# Fitting a nanobody to the active-site face of a thioredoxin

The surface this nanobody covers is a patch of loops and helix ends, with a tryptophan on one side, an aspartate near the middle, and methionines beyond it. It belongs to a thioredoxin from Eubacteriales, a small redox protein whose active-site cysteines follow that tryptophan in sequence.

The target: MSAITITEENFTQKTKGSIPLLVDFWAPWCGYCRAIAPAVEQLAQDYESRIIVGKINIDEQMKIAEKYQIMTIPTLILFKDGNASQPLVAPKNRSQIETWLKEQGVQLD

The starting nanobody: QVQLVESGGALVQPGGSLRLSCAASGFSVRNQAMRWYRQAPGKEREWVAGMDPVTGYASYEDSVKGRFTISRDDARNTVYLQMNSLKPEDTAVYYCNVLYRTYYWGQGTQVTVSS

Predicted structure:
């Protein structure tokens, strides 16, 4: 399953699901966001039964970005059991994201 | 305190050029992603351009690509929008914007493209 687009319209519904939601906060001008995007997409596909992956464009979804105080991108936040994790700021590769997901209690194997 | 002040908006003919400025205070433009937005009468505010503070990479909304250029002058703490080949549909109030703990906006500068 590919990463889904998250907006103000679907944010509440997508964060309340039984499967954890991994959110990638990004913007079109962001070079590091483009660099990590393939890894984020691979995670969405490889772990589709374990997590849902969503993407939030902070230049179009400013209220959400402000609520979670996004100051650096890319930033990942996991929503699990109705709670937001601490952010993972500027991950460099898939392995860093996977290690962090395990620290948040996500069962990857 | 964070402040953004836009200037340079004017009435110009189609095909003309303008350079907008956004003078920033309370933070350094070299360290923050600076953006330009615009709002045409009766429309929602839309993103126009942004610049990656780390790499300097600029990105643009499709309708302005090749015509508009975002740049910055770190010494003057100022961001620019060079607007060339202006069209009537570029008529809008132009705002600069930064995310620095929260989003900050300038008051805007009016650009009118009309013959």
């Amino acid at each position: 399953m590919s990463a889904i687009t998250i907006t103000e319209e679907n944010f509440t519904q997508k964060t309340k699901g039984s499967i954890p939601l991994l959110v990638d906060f990004w913007a079109p001008w962001c070079g590091y966001c483009r660099a990590i995007a393939p890894a984020v997409e691979q995670l969405a596909q490889d772990y589709e039964s374990r997590i849902i992956v969503g993407k939030i464009n902070i230049d179009e979804q400013m209220k959400i970005a402000e609520k979670y105080q996004i100051m650096t991108i890319p930033t990942l936040i996991l929503f699990k059991d109705g709670n937001a994790s601490q952010p993972l700021v500027a991950p460099k590769n898939r392995s860093q994201i996977e290690t962090w997901l395990k620290e948040q209690g996500v069962q990857l194997d | 305190q964070v402040q953004l002040v836009e200037s340079g908006g004017a009435l110009v003919q189609p095909g003309g050029s303008l350079r907008l400025s956004c003078a920033a205070s309370g933070f350094s433009v070299r360290n923050q992603a600076m953006r330009w937005y615009r709002q045409a009468p009766g429309k929602e505010r839309e993103w126009v351009a942004g610049m990656d503070p780390v790499t300097g990479y600029a990105s643009y909304e499709d309708s302005v690509k090749g015509r508009f250029t975002i740049s910055r002058d770190d010494a003057r703490n100022t961001v620019y929008l060079q607007m060339n080949s202006l069209k009537p549909e570029d008529t809008a109030v132009y705002y600069c914007n930064v995310l620095y703990r929260t989003y900050y906006w300038g008051q805007g500068t009016q650009v009118t493209v009309s013959s």

Both chains are numbered sequentially, with no antibody numbering scheme. Every structure and every verdict on binding here is computed, not measured.

At the start, the binder's Ala33, Asp52, Tyr57 and Ser59 gather around the target's Trp29. Its Arg35, Tyr37 and Trp47 meet the target's Asp59, while CDR3, the third binding loop, reaches the target's Ile58, Met62, Ala65, Glu66 and Met71.

A script picks the substitutions. Each variant is built on the best design so far, called the baseline, and compared with it.

## 1. D52R + T102V

This pair makes a poorer predicted binder. In the baseline, CDR2's Asp52 lies against the target's Trp29 and hydrogen-bonds to its Gly31 backbone, while CDR3's Thr102 hydrogen-bonds to target Glu66. Arginine reverses the charge and valine lacks a hydroxyl, so either could be responsible. The model cannot place the variant reliably, and the baseline stays.

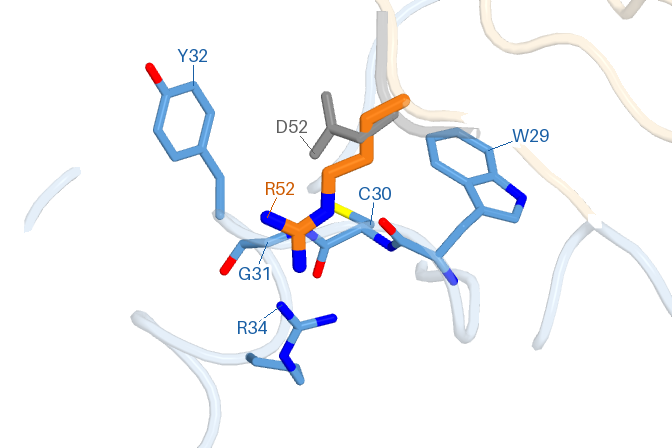
D52R laid onto the earlier pose near target Trp29 and Gly31, with the old side chain gray, the new one orange and target residues blue. These views use one predicted model apiece and draw its polar contacts as dashes; only those that persist from model to model count as bonds in the text.

## 2. D52T + T102L

With D52T + T102L, the nanobody is about as likely to bind, by the model. It sits differently, though: Thr52 rests against the target's Glu60, and Leu102 finds no lasting partner. Because the pose changes, the tie does not show that the old hydrogen bonds are dispensable in the original arrangement. Neither substitution is kept.

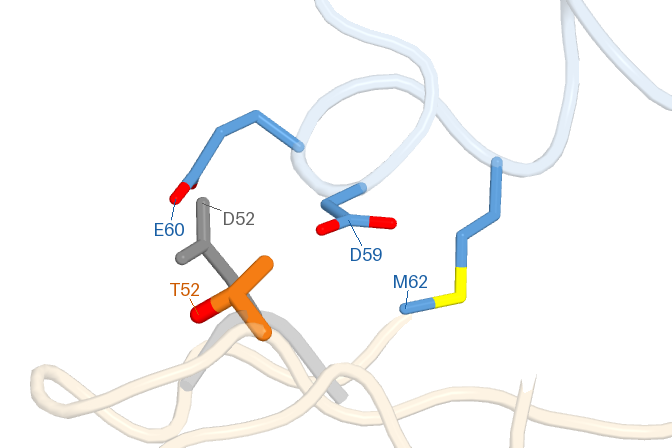
D52T near target Asp59, Glu60 and Met62, with the old binder laid onto the new pose.

## 3. Y57E + R101V + T102A + Y103L

Together, these substitutions are expected to hurt badly. The binder gives up Tyr57's ring against target Trp29 and Arg34, Arg101's contact with Met71, and Thr102's bond to Glu66. It also loses Tyr103, which hydrogen-bonds to the target's Ile58 backbone and lies across Met62, Ala65 and Glu66. No dependable pose emerges, and the blame cannot be divided. The baseline holds.

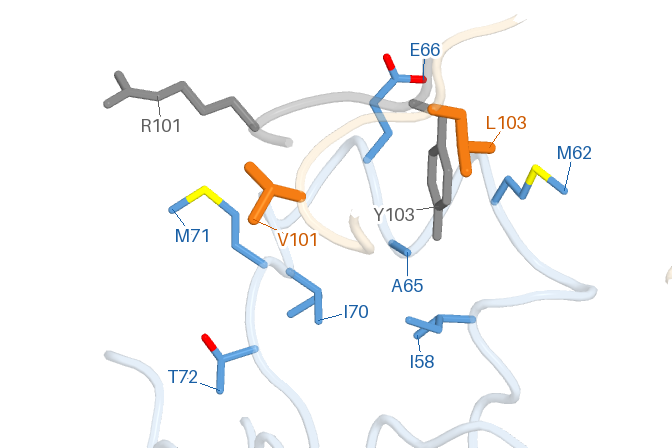
Y103L and R101V laid onto the earlier pose, near target Ile58, Met62, Glu66 and Met71.

## 4. Y57F

Y57F alone is a poorer predicted binder. Phenylalanine keeps the ring that this CDR2 position sets against the target's Trp29 and Arg34, dropping only the hydroxyl, yet the binder's placement becomes uncertain. Tyr57 shows no hydrogen bond to the target, so the contacts do not explain the loss. Tyrosine stays in the baseline.

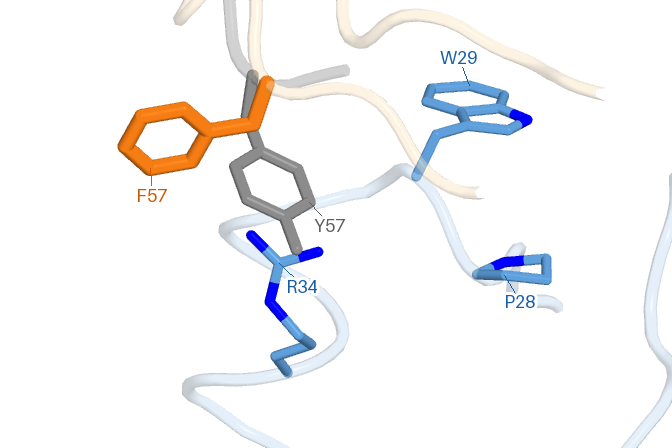
Y57F beside target Pro28, Trp29 and Arg34.

## 5. Y103V

Valine at position 103 leaves the nanobody far less likely to bind, by the model, and without a settled pose. Its short, nonpolar side chain cannot supply tyrosine's hydrogen bond to the target's Ile58 backbone, and it offers less surface to Met62. This CDR3 position probably needs reach, a hydrogen-bond donor, or both. The substitution is dropped.

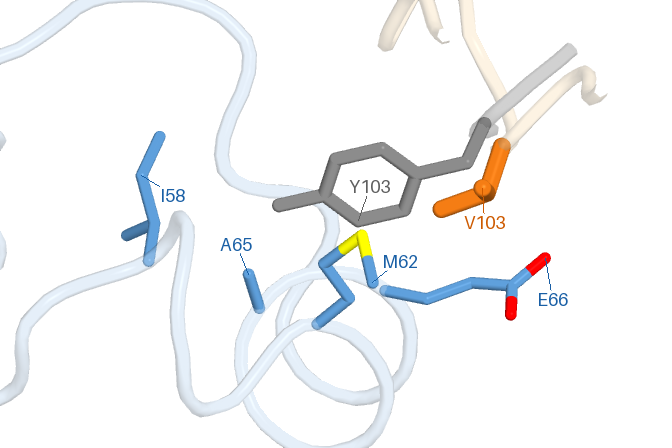
Y103V with target Ile58, Met62, Ala65 and Glu66.

## 6. Y103H

Y103H is expected to hurt severely, so Tyr103 remains. Histidine is aromatic and can donate a hydrogen bond, but the model finds no convincing way to dock this variant. Its donors sit closer to the main chain than tyrosine's hydroxyl does, which suggests they fall short of the target's Ile58 backbone.

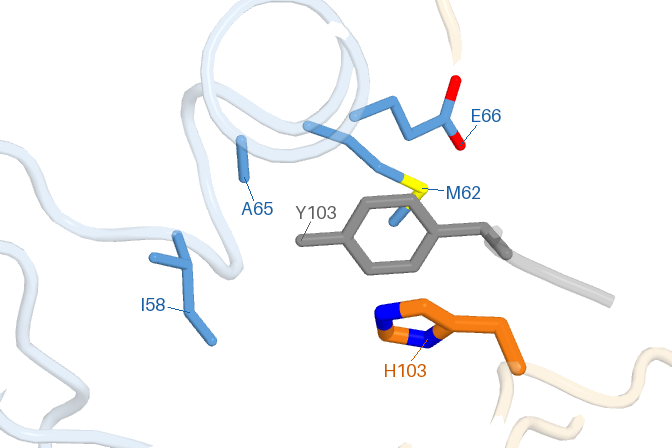
Y103H with target Ile58, Met62, Ala65 and Glu66.

## 7. G50M + V54Y

The result of G50M + V54Y is a much poorer predicted binder, with no trustworthy pose. Both positions are in CDR2, where Gly50 just grazes the target's Trp29 and Val54 makes no consistent contact. Methionine may crowd a space that glycine leaves open, though the added tyrosine could also contribute. Both are discarded.

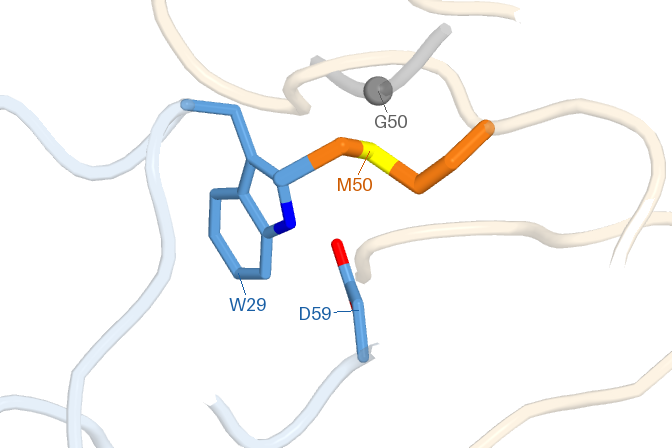
G50M near target Trp29 and Asp59.

## 8. G50N

By the model, G50N is far less likely to bind. Here the glycine is replaced on its own, and even a modest polar side chain leaves the complex ill-defined. The likely reading is that there is little room beside the target's Trp29, or that the binder needs glycine's backbone freedom here. Gly50 stays.

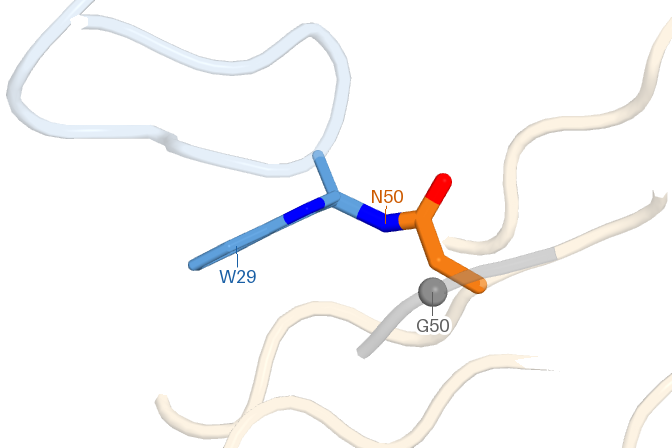
G50N next to target Trp29.

## 9. T102R + Y103R

T102R + Y103R is a better predicted binder and becomes the baseline. Arg103 preserves the hydrogen bond to the target's Ile58 backbone and the contact with Met62, and adds a salt bridge to Asp59. Arg102 gives up threonine's bond to Glu66 and only brushes Met71.

Elsewhere, the binder's Arg35 gains contact with target Trp29, Trp47 loses its hydrogen bond to Asp59, and Arg101 loosens from Met71. A long, positively charged donor near an aspartate is a plausible source of the gain, but neither arginine is tested alone.

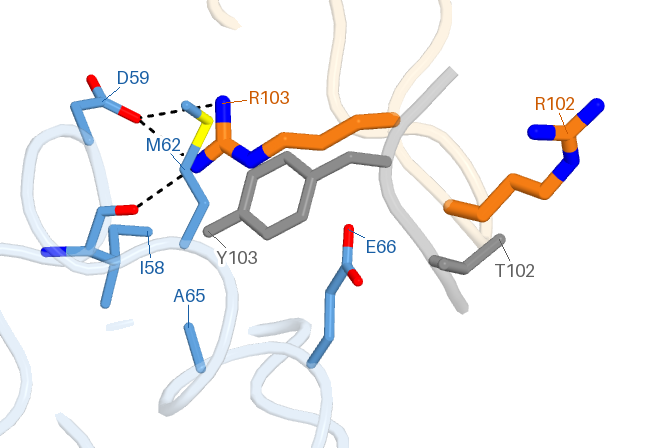
Y103R and T102R with target Ile58, Asp59, Met62 and Glu66.

## 10. Q32E

Q32E is expected to help, and it is carried forward. Neither glutamine nor glutamate at this CDR1 position keeps any regular contact with the target, so the contacts offer no explanation. The negative charge might influence the binder's own loops, but that is conjecture.

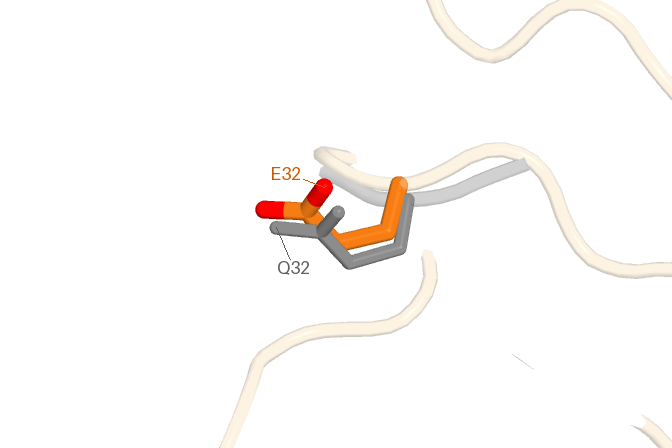
Q32E, with no target residue close enough to be drawn.

## 11. G50E + Y57N + L99P + R102K

This combination is a far poorer predicted binder and is set aside. It puts a charge at the binder's Gly50, removes Tyr57's ring from target Trp29 and Arg34, and replaces Leu99, which rests on target Met71, with a backbone-restricting proline. Arg102 has no firm partner in the current baseline. With no credible pose to inspect, Gly50 is a suspect because of G50N, but hardly the only one.

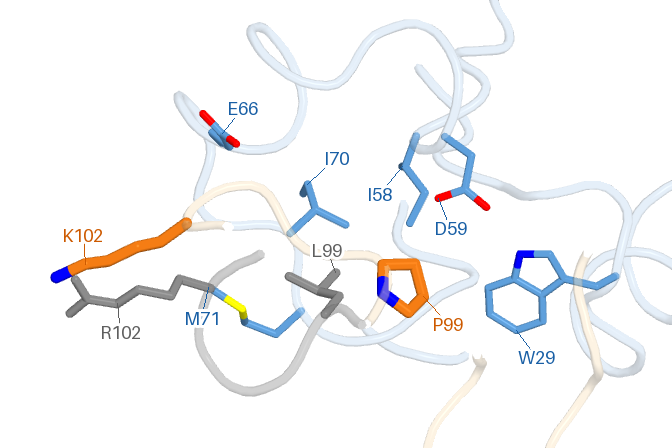
L99P and R102K laid onto the earlier pose, near target Ile58, Glu66, Ile70 and Met71.

## 12. S28T + T55D + Y57F + Y100M

With these substitutions the nanobody is more likely to bind, by the model, and all four enter the baseline. Phe57 lies against the target's Trp29 and Arg34, as tyrosine did. Thr28 in CDR1 and Asp55 in CDR2 stay clear of the target, like the residues they replace. In CDR3, Met100 gains a faint contact with target Met71 while Leu99 eases away from it.

The contacts do not account for the gain, and no single substitution can claim it. Y57F was unfavorable alone on the starting design, so either its effect depends on context or its companions outweigh it.

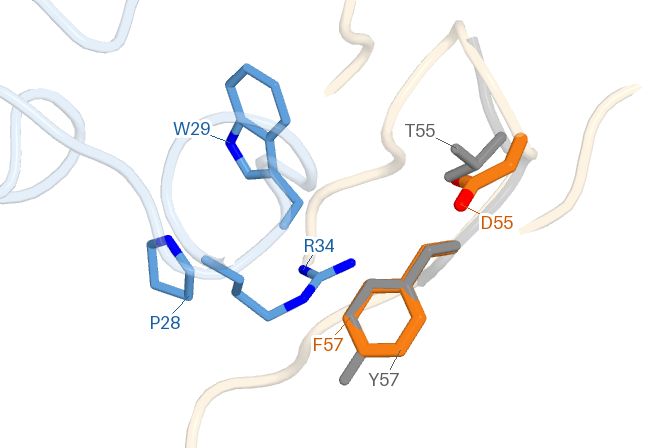
Y57F and T55D, with target Pro28, Trp29 and Arg34.

## 13. L99S

Serine at position 99 is expected to hurt, and leucine is retained. The binder's Leu99 only skims the target's Ile58, Ile70 and Met71, but Ser99 loses even those contacts. All three are hydrophobic, so a nonpolar side chain probably earns something by covering them loosely. Leucine may also help support CDR3.

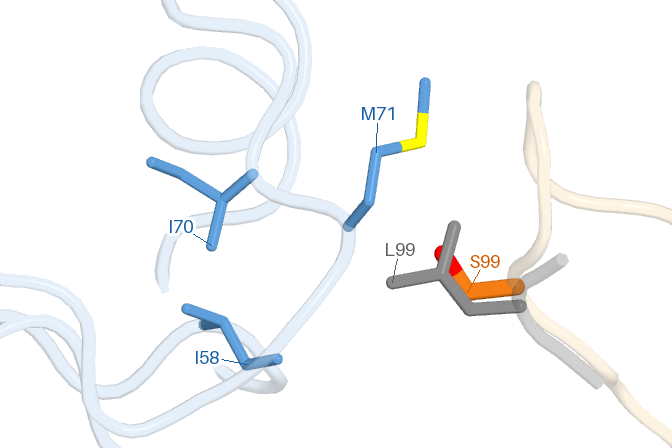
L99S facing target Ile58, Ile70 and Met71.

## 14. G50D + R103K

G50D + R103K yields a much poorer predicted binder that the model cannot position with any certainty. Lysine keeps Arg103's charge but lacks the broad guanidinium group suited to engaging both the target's Ile58 backbone and Asp59. However, the variant also replaces Gly50 beside target Trp29, which could be enough by itself. Lysine's merit remains open, and the baseline is unchanged.

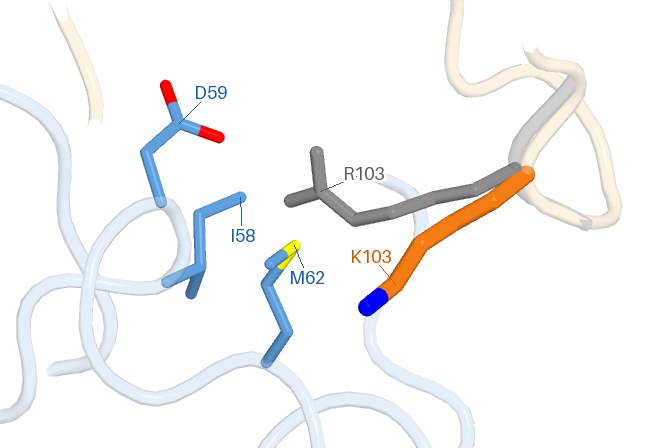
R103K laid onto the earlier pose, with target Ile58, Asp59 and Met62.

## 15. A33V + R35N + L99R + R101N

The model makes this variant far less likely to bind, and it is not kept. In CDR1, valine adds bulk where Ala33 meets target Trp29, and asparagine cannot form Arg35's salt bridge to Asp59. In CDR3, Arg99 brings a charge toward the target's hydrophobic Ile58, Ile70 and Met71, while Arg101 had little contact to lose. No clear pose remains to separate these effects.

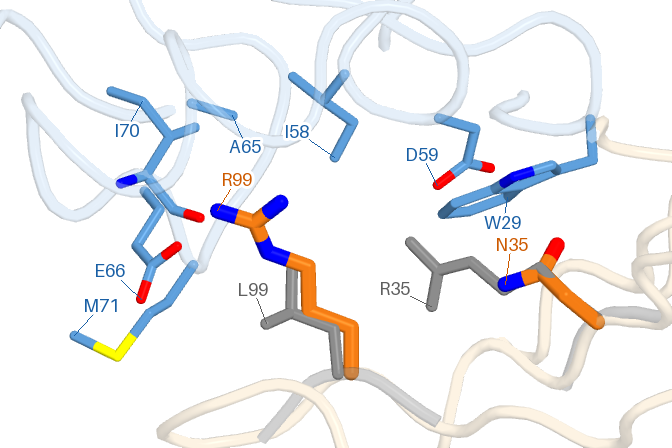
R35N and L99R laid onto the earlier pose, near target Trp29, Ile58, Asp59 and Met71.

## 16. R101H

R101H is expected to make little difference. Histidine, like arginine, makes only glancing contact with the target's Met71. This CDR3 position appears peripheral, with no evident need for a full positive charge. The baseline keeps Arg101.

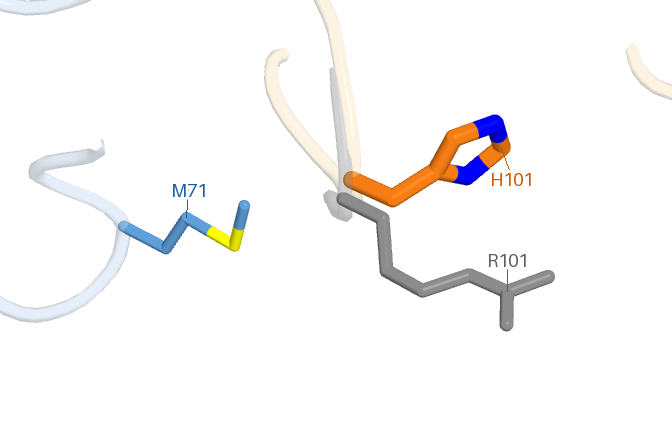
R101H beside target Met71.

## 17. G50Y + D52Q + L99Y + R103L

These substitutions are expected to do heavy damage, and the baseline stands. Tyrosines add bulk at binder positions 50 and 99, and glutamine alters the residue that bonds to the target's Gly31 backbone. Leucine at 103 can make neither the hydrogen bond to target Ile58 nor the salt bridge to Asp59. The variant has no reliable pose, and several of these changes could explain that.

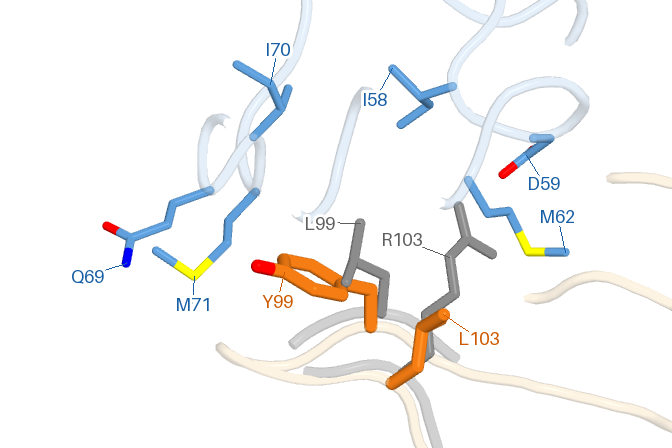
L99Y and R103L laid onto the earlier pose, near target Ile58, Asp59, Met62 and Met71.

## What this target wants from a binder

The best design is variant 12, carrying S28T + Q32E + T55D + Y57F + Y100M + T102R + Y103R. It is a far better predicted binder than the start, and its modelled interface is confident.

Its sequence: QVQLVESGGALVQPGGSLRLSCAASGFTVRNEAMRWYRQAPGKEREWVAGMDPVDGFASYEDSVKGRFTISRDDARNTVYLQMNSLKPEDTAVYYCNVLMRRRYWGQGTQVTVSS

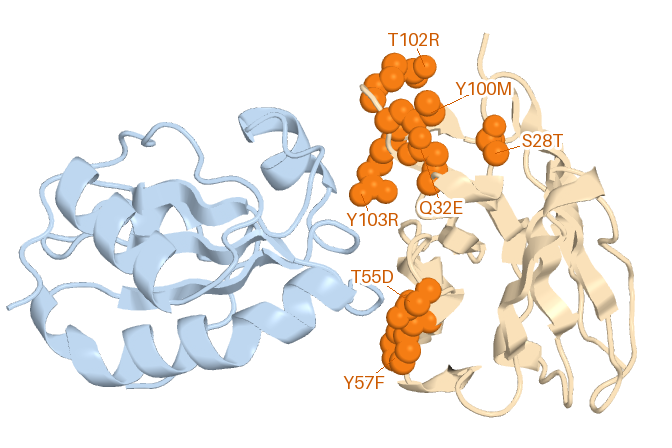
The whole final complex, with the target pale blue, the binder pale orange and the side chains that differ from the start as orange spheres.

Around the target's Trp29, the predictions favor a close fit: the binder's small Ala33 and Ser59, an aromatic ring at 57 that also meets target Arg34, and Asp52 bonding to the target's Gly31 backbone. Glycine is the safe choice at 50. Every variant replacing it is a much poorer predicted binder, although only asparagine is tested alone.

Around the target's Asp59, the favored design supplies positive charge and hydrogen bonds. The binder's Arg35 and Arg103 form salt bridges, and Tyr37 bonds to both side chain and backbone. Framework aromatics cover the neighboring surface, with Trp47 against target Pro28, and Tyr37 and Trp105 against Met62. Position 103 appears to need a long donor that reaches the target's Ile58 backbone, as tyrosine and arginine do.

Toward the target's Ile70 and Met71, contact is lighter. The predictions prefer leucine to serine at binder position 99 and accept arginine or histidine at 101. They also favor Glu32, for reasons the interface does not reveal. What they advise against is adding a side chain at 50, putting a short residue at 103, or shrinking Leu99 to a small polar one.